The target was a DUF3127 domain-containing protein, with this sequence: MEIKGRVVANLGVQKGRSKAGNEWSKATVVVEYGDQYPKKIALDNMKNADSFGALEVGTEGTFHIEVESREFNGRWYTSVNCWKWETTQQAPAQPVQQPVYQQTQAPKDDMGDPLPF

The starting binder was this nanobody, numbered sequentially along its chain: QVQLVESGGGLVQAGGSLRLSCAVSGRTSSIAFMGWFRQAPGKEREFVAGIDWDYDVTYVADSAKGRFTISRDNAKNSVYLQMDSLKPEDTALYYCAATAYVNYEDLDDPDEFDYWGQGTQVTVSS

Co-folded model of the target and the binder:
């Protein structure tokens, strides 16, 4: 399942250790999606929590999620696991592009590196 | 109601390998975390390895790190314990366990697990 949207909040990385010493980490990021009727969804990641929790507010991207609910003590709890994400970078202010006359001069003097996004 | 059935136990020489399987049936939507525990005669049940079902994160006890690997098969609702470099002290009855709710501070506490299999015997000869 995919959500295309923008990070609007980063709740940080929660870390802890179990009583027997097993370390765990959980990052939570809120993404806004839906162009006509924007909605917000909290996304979690534990497997790569430091990388997920490093996403800055304003980052646009495609977020791949698995959604599942479980019953516990008469209540239903939903997990939203973001297991993969691809950031969409905005194009920089468009530099004036110049024709490249020689392949050995595929320089980036005034164009920069690969197209950003 | 969740049912857990272990298999793959047996007798192996020290340094050998075994792969345990835990087949899950029933209300599998009630599983958030699965673990392997073991109990040697006269000892308490101890955590060996666990896997978070929602986030696909694994945990391995210090005594088994580098030797045991937990994994799951998404298509079969099954969990595996690959045990390599087995030692005589790994001899125990191995249980598969599951819980519907993860308290990460207690993810390795057998009292936090709601469902248990019957166990499969692993015996490592010297």
């Amino acid at each position: 399942m995919e959500i295309k949207g923008r990070v609007v909040a980063n709740l940080g990385v929660q870390k802890g250790r179990s009583k027997a010493g097993n370390e765990w980490s959980k990052a939570t990021v809120v993404v806004e999606y839906g162009d006509q009727y924007p909605k917000k969804i909290a996304l979690d990641n534990m497997k790569n929590a430091d990388s997920f929790g490093a996403l800055e507010v304003g980052t646009e991207g495609t977020f791949h999620i698995e959604v599942e609910s479980r019953e516990f003590n008469g209540r239903w709890y939903t997990s939203v696991n973001c297991w993969k994400w691809e950031t969409t970078q905005q194009a920089p202010a468009q530099p004036v592009q110049q024709p490249v006359y020689q392949q050995t001069q595929a320089p980036k003097d005034d164009m920069g590196d690969p197209l950003p996004f | 109601q969740v049912q857990l059935v272990e298999s793959g136990g047996g007798l192996v020489q020290a340094g050998g390998s075994l792969r345990l399987s835990c087949a899950v049936s029933g209300r599998t939507s009630s599983i958030a975390f699965m673990g392997w525990f073991r109990q040697a005669p006269g000892k308490e049940r101890e955590f060996v390895a666990g896997i978070d079902w929602d986030y696909d994160v694994t945990y391995v006890a210090d005594s088994a790190k580098g030797r045991f690997t937990i994994s799951r098969d998404n298509a079969k609702n099954s969990v595996y314990l690959q045990m390599d470099s087995l030692k005589p002290e790994d001899t125990a009855l191995y249980y598969c366990a599951a819980t519907a709710y993860v308290n990460y501070e207690d993810l390795d506490d057998p009292d936090e697990f709601d469902y248990w299999g019957q166990g499969t015997q692993v015996t490592v000869s010297s």

Every structure and outcome here is a computed prediction, and none has been checked by measurement.

## Step 1: Positions 55, 101 and 107

We began with three binder mutations: Y to L at position 55, Y to I at position 101 and L to Y at position 107. The result was a large predicted loss against the starting design, which remained the parent, our best so far.

In the parent, Y55 in CDR2 hydrogen-bonded to target D44 and lay against D44, M46 and N81. In CDR3, Y101 rested on target F72 and L107 on target N22. The variant could not be placed reliably, so its contacts offered no explanation.

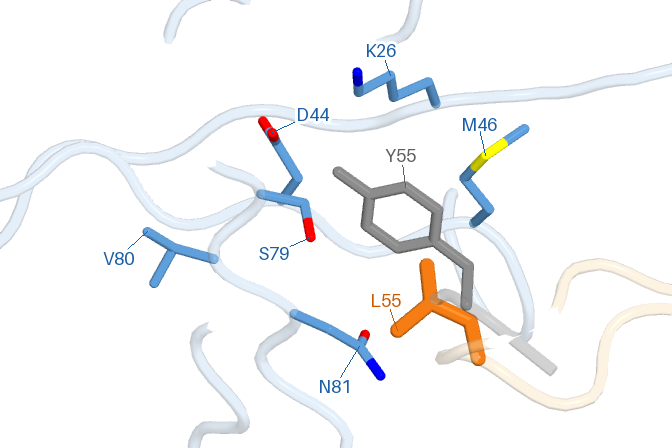
Y to L at position 55, overlaid on the parent's pose, with the old side chain gray, the new one orange and target residues, including D44, M46 and N81, blue. These views use one predicted model apiece and draw its polar contacts as dashes; a bond that most other predictions lack is treated as absent in the text.

## Step 2: Position 53

Next came W to V at position 53, in CDR2. This design was predicted to bind better and became the parent.

Both side chains only grazed target R70, so their contacts did not explain the gain. Perhaps the smaller one let the loop settle more comfortably.

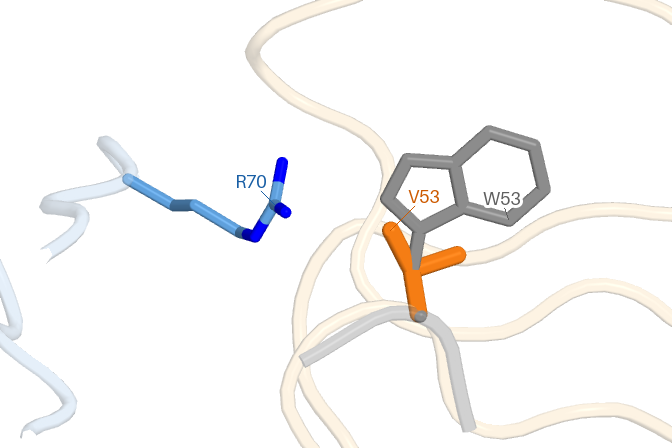
W to V at position 53, beside target R70.

## Step 3: Positions 104 and 105

In CDR3, Y to F at position 104 was paired with E to K at position 105. The pair was far inferior by the score and was dropped.

F104 still lay against target W24 and M46, and K105 kept the backbone hydrogen bond with target K19. Elsewhere, binder D54 gained packing against target R70, while binder Y55 lost it against target S79. A positive charge near K19 may have been unwelcome, or the tyrosine hydroxyl may have mattered.

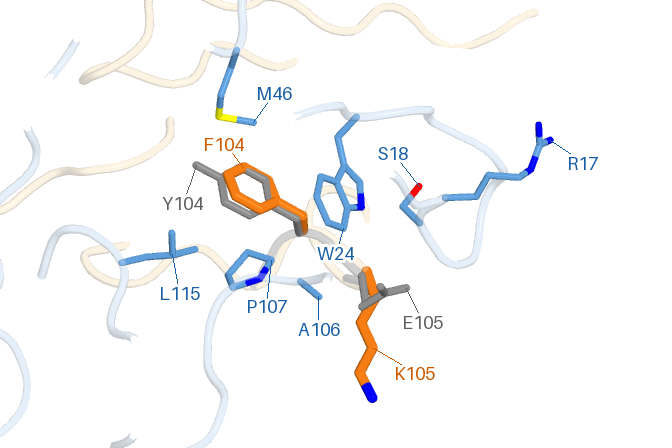
Y to F at position 104 and E to K at position 105, with the parent overlaid on the new pose, near target R17, S18, W24 and M46.

## Step 4: Positions 31, 55 and 104

This step combined I to Y at position 31, Y to L at position 55 and Y to I at position 104. They were expected to reduce affinity sharply, and the parent stayed.

In the parent, I31 in CDR1 bonded through its backbone to target R70, and both tyrosines touched target M46. Removing those rings plausibly weakened that patch, but the variant had no trustworthy pose to check.

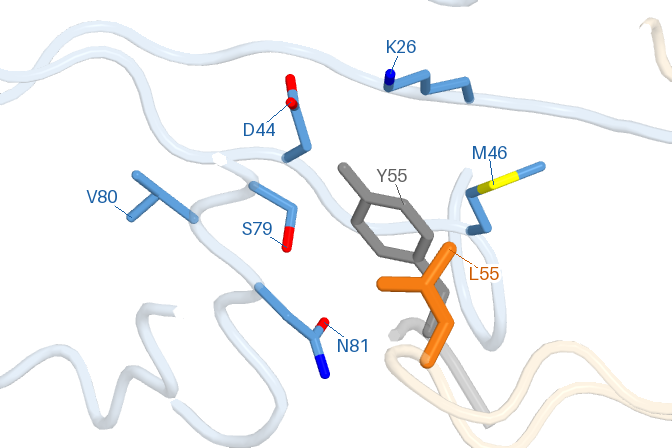
Y to L at position 55, overlaid on the parent's pose, among target D44, M46, S79 and N81.

## Step 5: Positions 100, 104 and 107

Here CDR3 took A to N at position 100, Y to F at position 104 and L to Y at position 107. The variant was predicted to bind far worse and was set aside.

Binder A100 had sat at the fringe of target R70, E71 and F72, with Y104 on target W24 and M46 and L107 on target N22. The new arrangement was too uncertain to read. F104 had now appeared in two large predicted losses, though never alone.

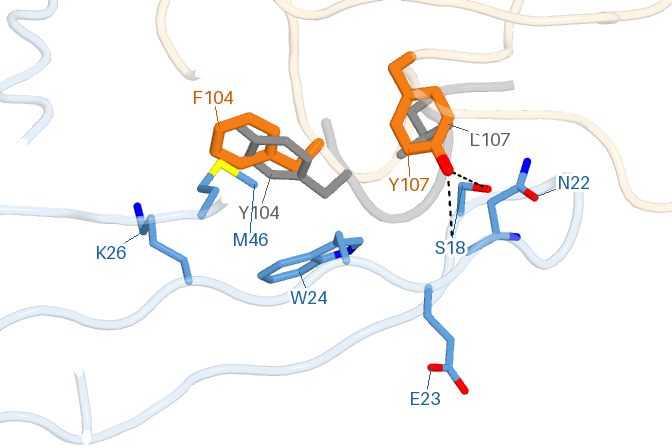
Y to F at position 104 and L to Y at position 107, with target S18, N22, W24 and M46.

## Step 6: Positions 29, 31 and 55

Then came S to A at position 29, I to V at position 31 and Y to E at position 55. A large predicted loss left the parent in place.

Binder S29 and I31 had held target R70 through their backbones, which other side chains could in principle preserve. Suspicion therefore fell on putting an acid near target D44, although no dependable pose supported that guess.

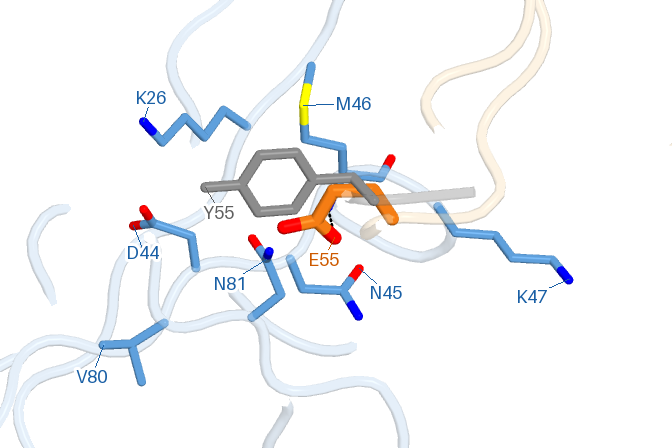
Y to E at position 55, with target K26, D44, M46 and N81.

## Step 7: Position 55

What about Y to N at position 55, on its own? It was expected to reduce affinity greatly and was not kept.

Asparagine can hydrogen-bond, but it probably lacked the reach and surface to replace tyrosine against target D44, M46, S79 and N81. The variant's placement was uncertain, yet this time the predicted loss belonged to one position.

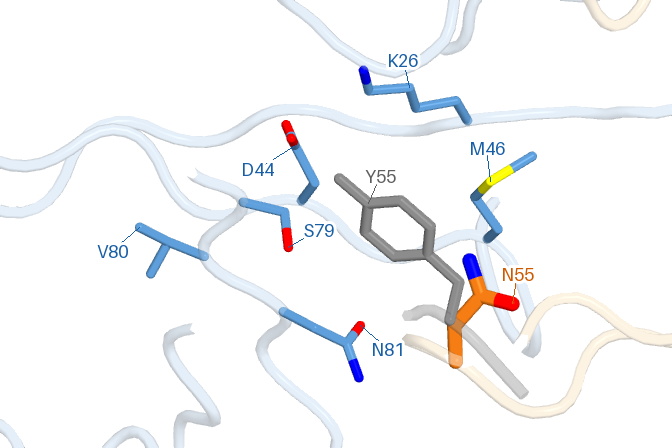
Y to N at position 55, with target D44, M46, S79 and N81.

## Step 8: Positions 29, 100 and 107

The mutations were S to T at position 29, A to V at position 100 and L to A at position 107. By the score this design was far inferior, and the parent stood.

Branched side chains might have crowded the area around target R70, where binder S29 bonded and A100 brushed past. Alanine might also have given up leucine's contact with target N22. Without a reliable pose, both ideas remained guesses.

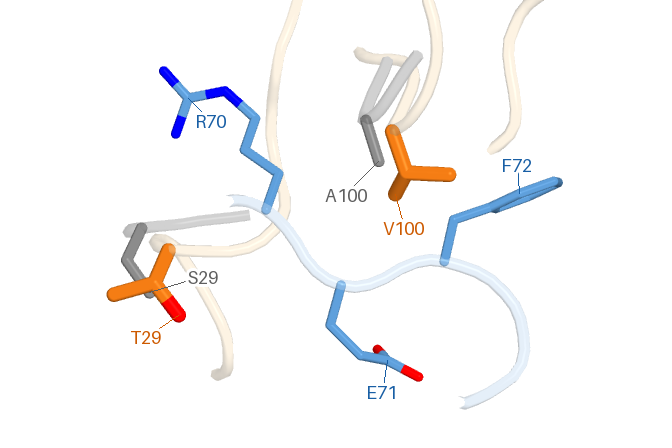
S to T at position 29 and A to V at position 100, near target R70, E71 and F72.

## Step 9: Positions 55 and 107

Y to F at position 55 came with L to Y at position 107. The design was predicted to bind much worse, so neither was retained.

F55 still lay against target D44, M46 and N81, but lost the hydrogen bond to D44 and the contact with S79. Y107 reached target S18 as well as N22, while binder Y59 lost its contact with N22. The missing hydroxyl was a likely cause, though Y107 could have contributed.

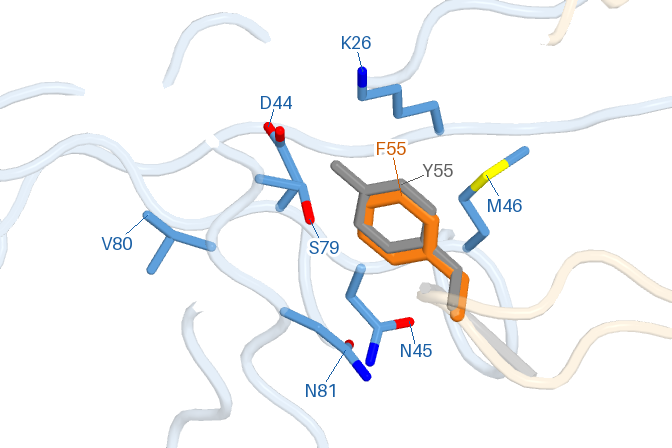
Y to F at position 55, with target D44, M46, S79 and N81.

## Step 10: Position 55

Y to W at position 55 was tried alone. It gave a predicted loss, and the parent kept its tyrosine.

The larger ring spread to target N45, K47, C82 and W83, but gave up S79 and the hydrogen bond to D44. Binder D54 lost packing on target S79 and traded its backbone bond to target N81 for a side-chain bond. At target R70, binder A32 gained contact while binder S29 lost its bond. Apparently, wider coverage could not make up for tyrosine's fit.

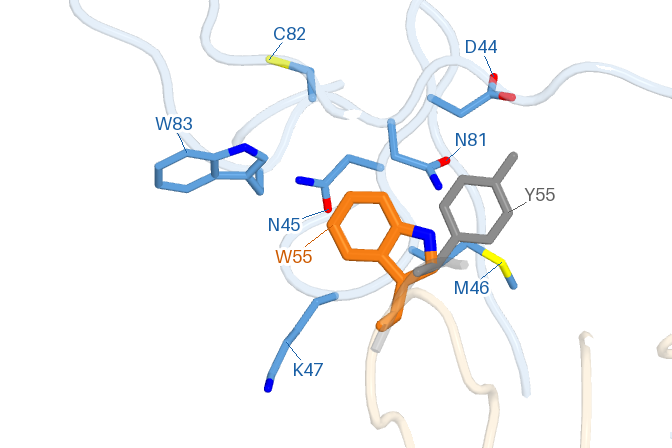
Y to W at position 55, with target D44, M46, K47, N81 and W83.

## Step 11: Positions 101 and 105

Back in CDR3, we had Y to W at position 101 and E to D at position 105. Predicted binding was essentially unchanged, and the parent stayed.

W101 kept target F72 but lost Y77. D105 preserved the backbone bond with target K19 and added a hydrogen bond to W24. These effects may have cancelled, or both may have been small.

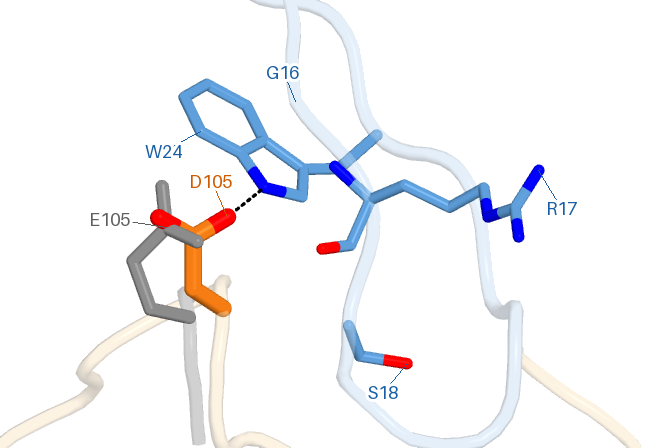
E to D at position 105, with target R17, S18 and W24.

## Step 12: Positions 100, 106 and 108

This step brought A to L at position 100, D to Q at position 106 and D to P at position 108. Together they were expected to reduce affinity severely and were discarded.

While binder A100 was peripheral, D106 had formed a salt bridge with target K19, and D108 had hydrogen-bonded to target S18, N22 and the A20 backbone. Glutamine lacks the charge and proline the polar side chain, which suggested an explanation, but no credible pose emerged.

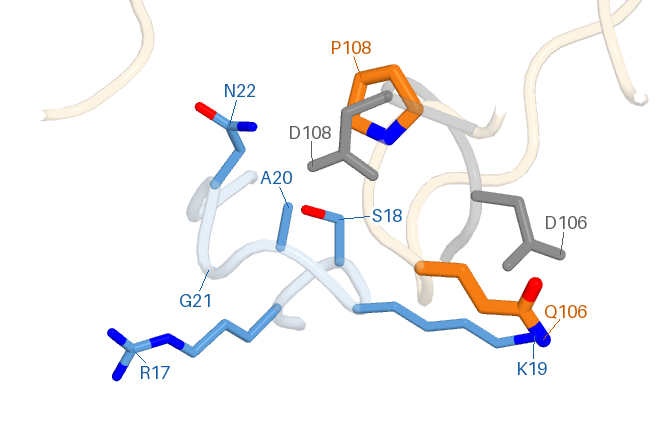
D to P at position 108 and D to Q at position 106, overlaid on the parent's pose, near target S18, K19, A20 and N22.

## Step 13: Positions 30 and 107

S to N at position 30 was combined with L to M at position 107. This variant was superior by the score and became the parent.

In CDR1, S30 had only skimmed target R70, whereas N30 hydrogen-bonded to the backbone of target E71. In CDR3, flexible M107 extended leucine's contact with target N22 to S18 and W24. Either mutation, or both, could have supplied the gain.

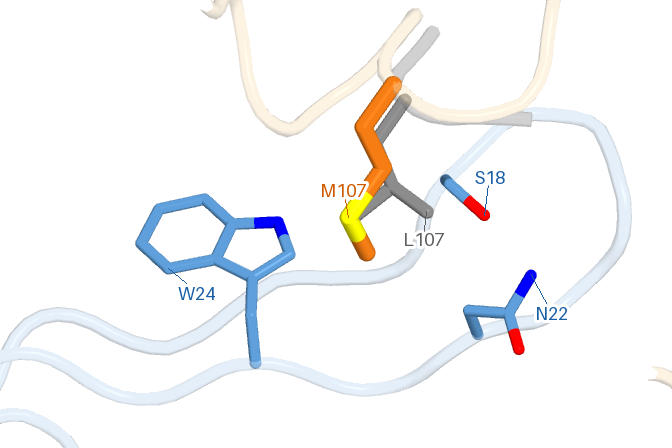
L to M at position 107, with target S18, N22 and W24.

## Step 14: Positions 29, 108 and 114

Next were S to I at position 29, D to V at position 108 and D to Y at position 114. The predicted loss was large, and none was carried forward.

I29 kept the backbone bond to target R70, and Y114 in CDR3 made fuller contact with target F72. V108, however, lost aspartate's hydrogen bonds to target S18, A20 and N22. Binder E105 and D106 also lost their bonds to target K19, and M107 left target N22. New backbone bonds, from binder V60 to target N22 and binder Y104 to target W24, evidently did not compensate. D108 looked like an anchor, although it was never changed alone.

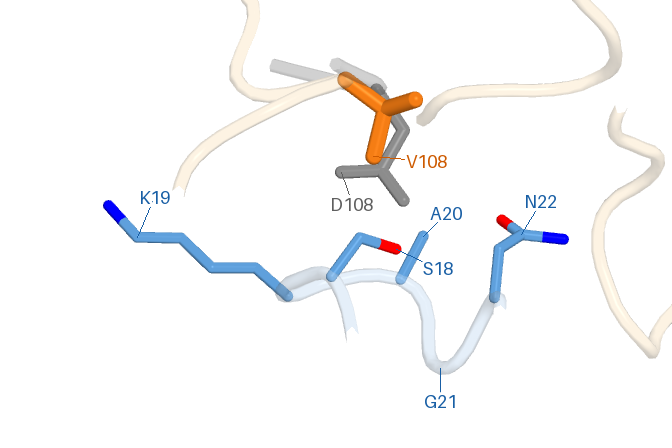
D to V at position 108, with target S18, K19, A20 and N22.

## Step 15: Positions 32, 59 and 105

Here the mutations were A to E at position 32, Y to W at position 59 and E to D at position 105. They were expected to enhance affinity, and all were kept.

E32 in CDR1 lay against target R70, which alanine had scarcely reached. W59 in CDR2 kept target W24, exchanged N22 for M46 and hydrogen-bonded to the E23 backbone, presumably through its ring NH. D105 traded the backbone bond with target K19 for packing and a hydrogen bond with W24.

Elsewhere, binder Y55 gained target K26, D106 lost its salt bridge to target K19, and M107 left target W24. No single mutation could take the credit.

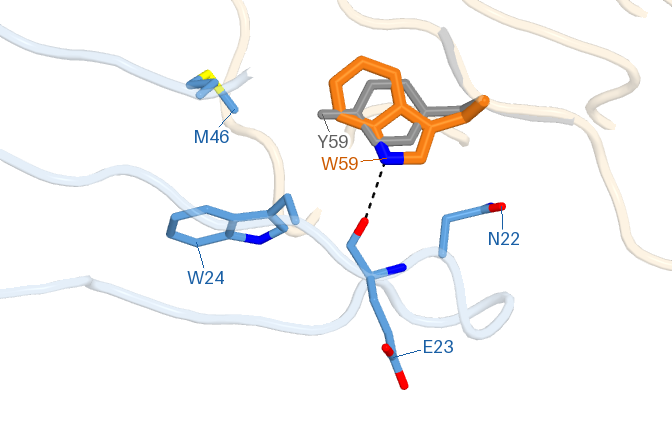
Y to W at position 59, with target N22, E23, W24 and M46.

## What the predictions favored

That step gave the best design, predicted to bind far better than the start, with a confidently modelled interface. It carried N30, E32, V53, W59, D105 and M107: QVQLVESGGGLVQAGGSLRLSCAVSGRTSNIEFMGWFRQAPGKEREFVAGIDVDYDVTWVADSAKGRFTISRDNAKNSVYLQMDSLKPEDTALYYCAATAYVNYDDMDDPDEFDYWGQGTQVTVSS

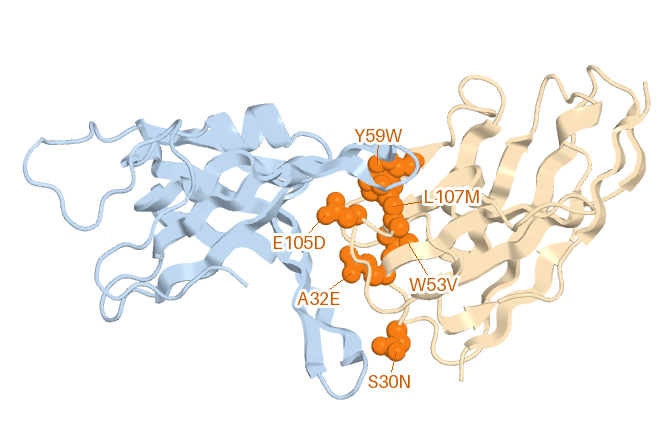
The final complex, with the target pale blue, the binder pale orange and side chains that differ from the start as orange spheres.

So what did this target want? The predictions most clearly favored tyrosine at binder position 55, its ring against target M46 and N81 and its hydroxyl presumably bonding to D44. Nearby, they preferred valine to tryptophan at binder position 53. The untested binder acids D54 and D56 paired with target R70 and K47, while CDR1 held target R70 and E71.

The favored design also placed aromatic side chains at positions 59 and 104 against target W24 and M46, and at 101 against target F72 and Y77. It had aspartate at 108 bonding to target S18, A20 and N22, with methionine beside it at 107.

The predictions argued against replacing Y55, even with a larger ring. More tentatively, since these mutations came in groups, they disfavored removing Y104 or D108, placing lysine at 105, enlarging A100, and putting tyrosine or alanine at 107.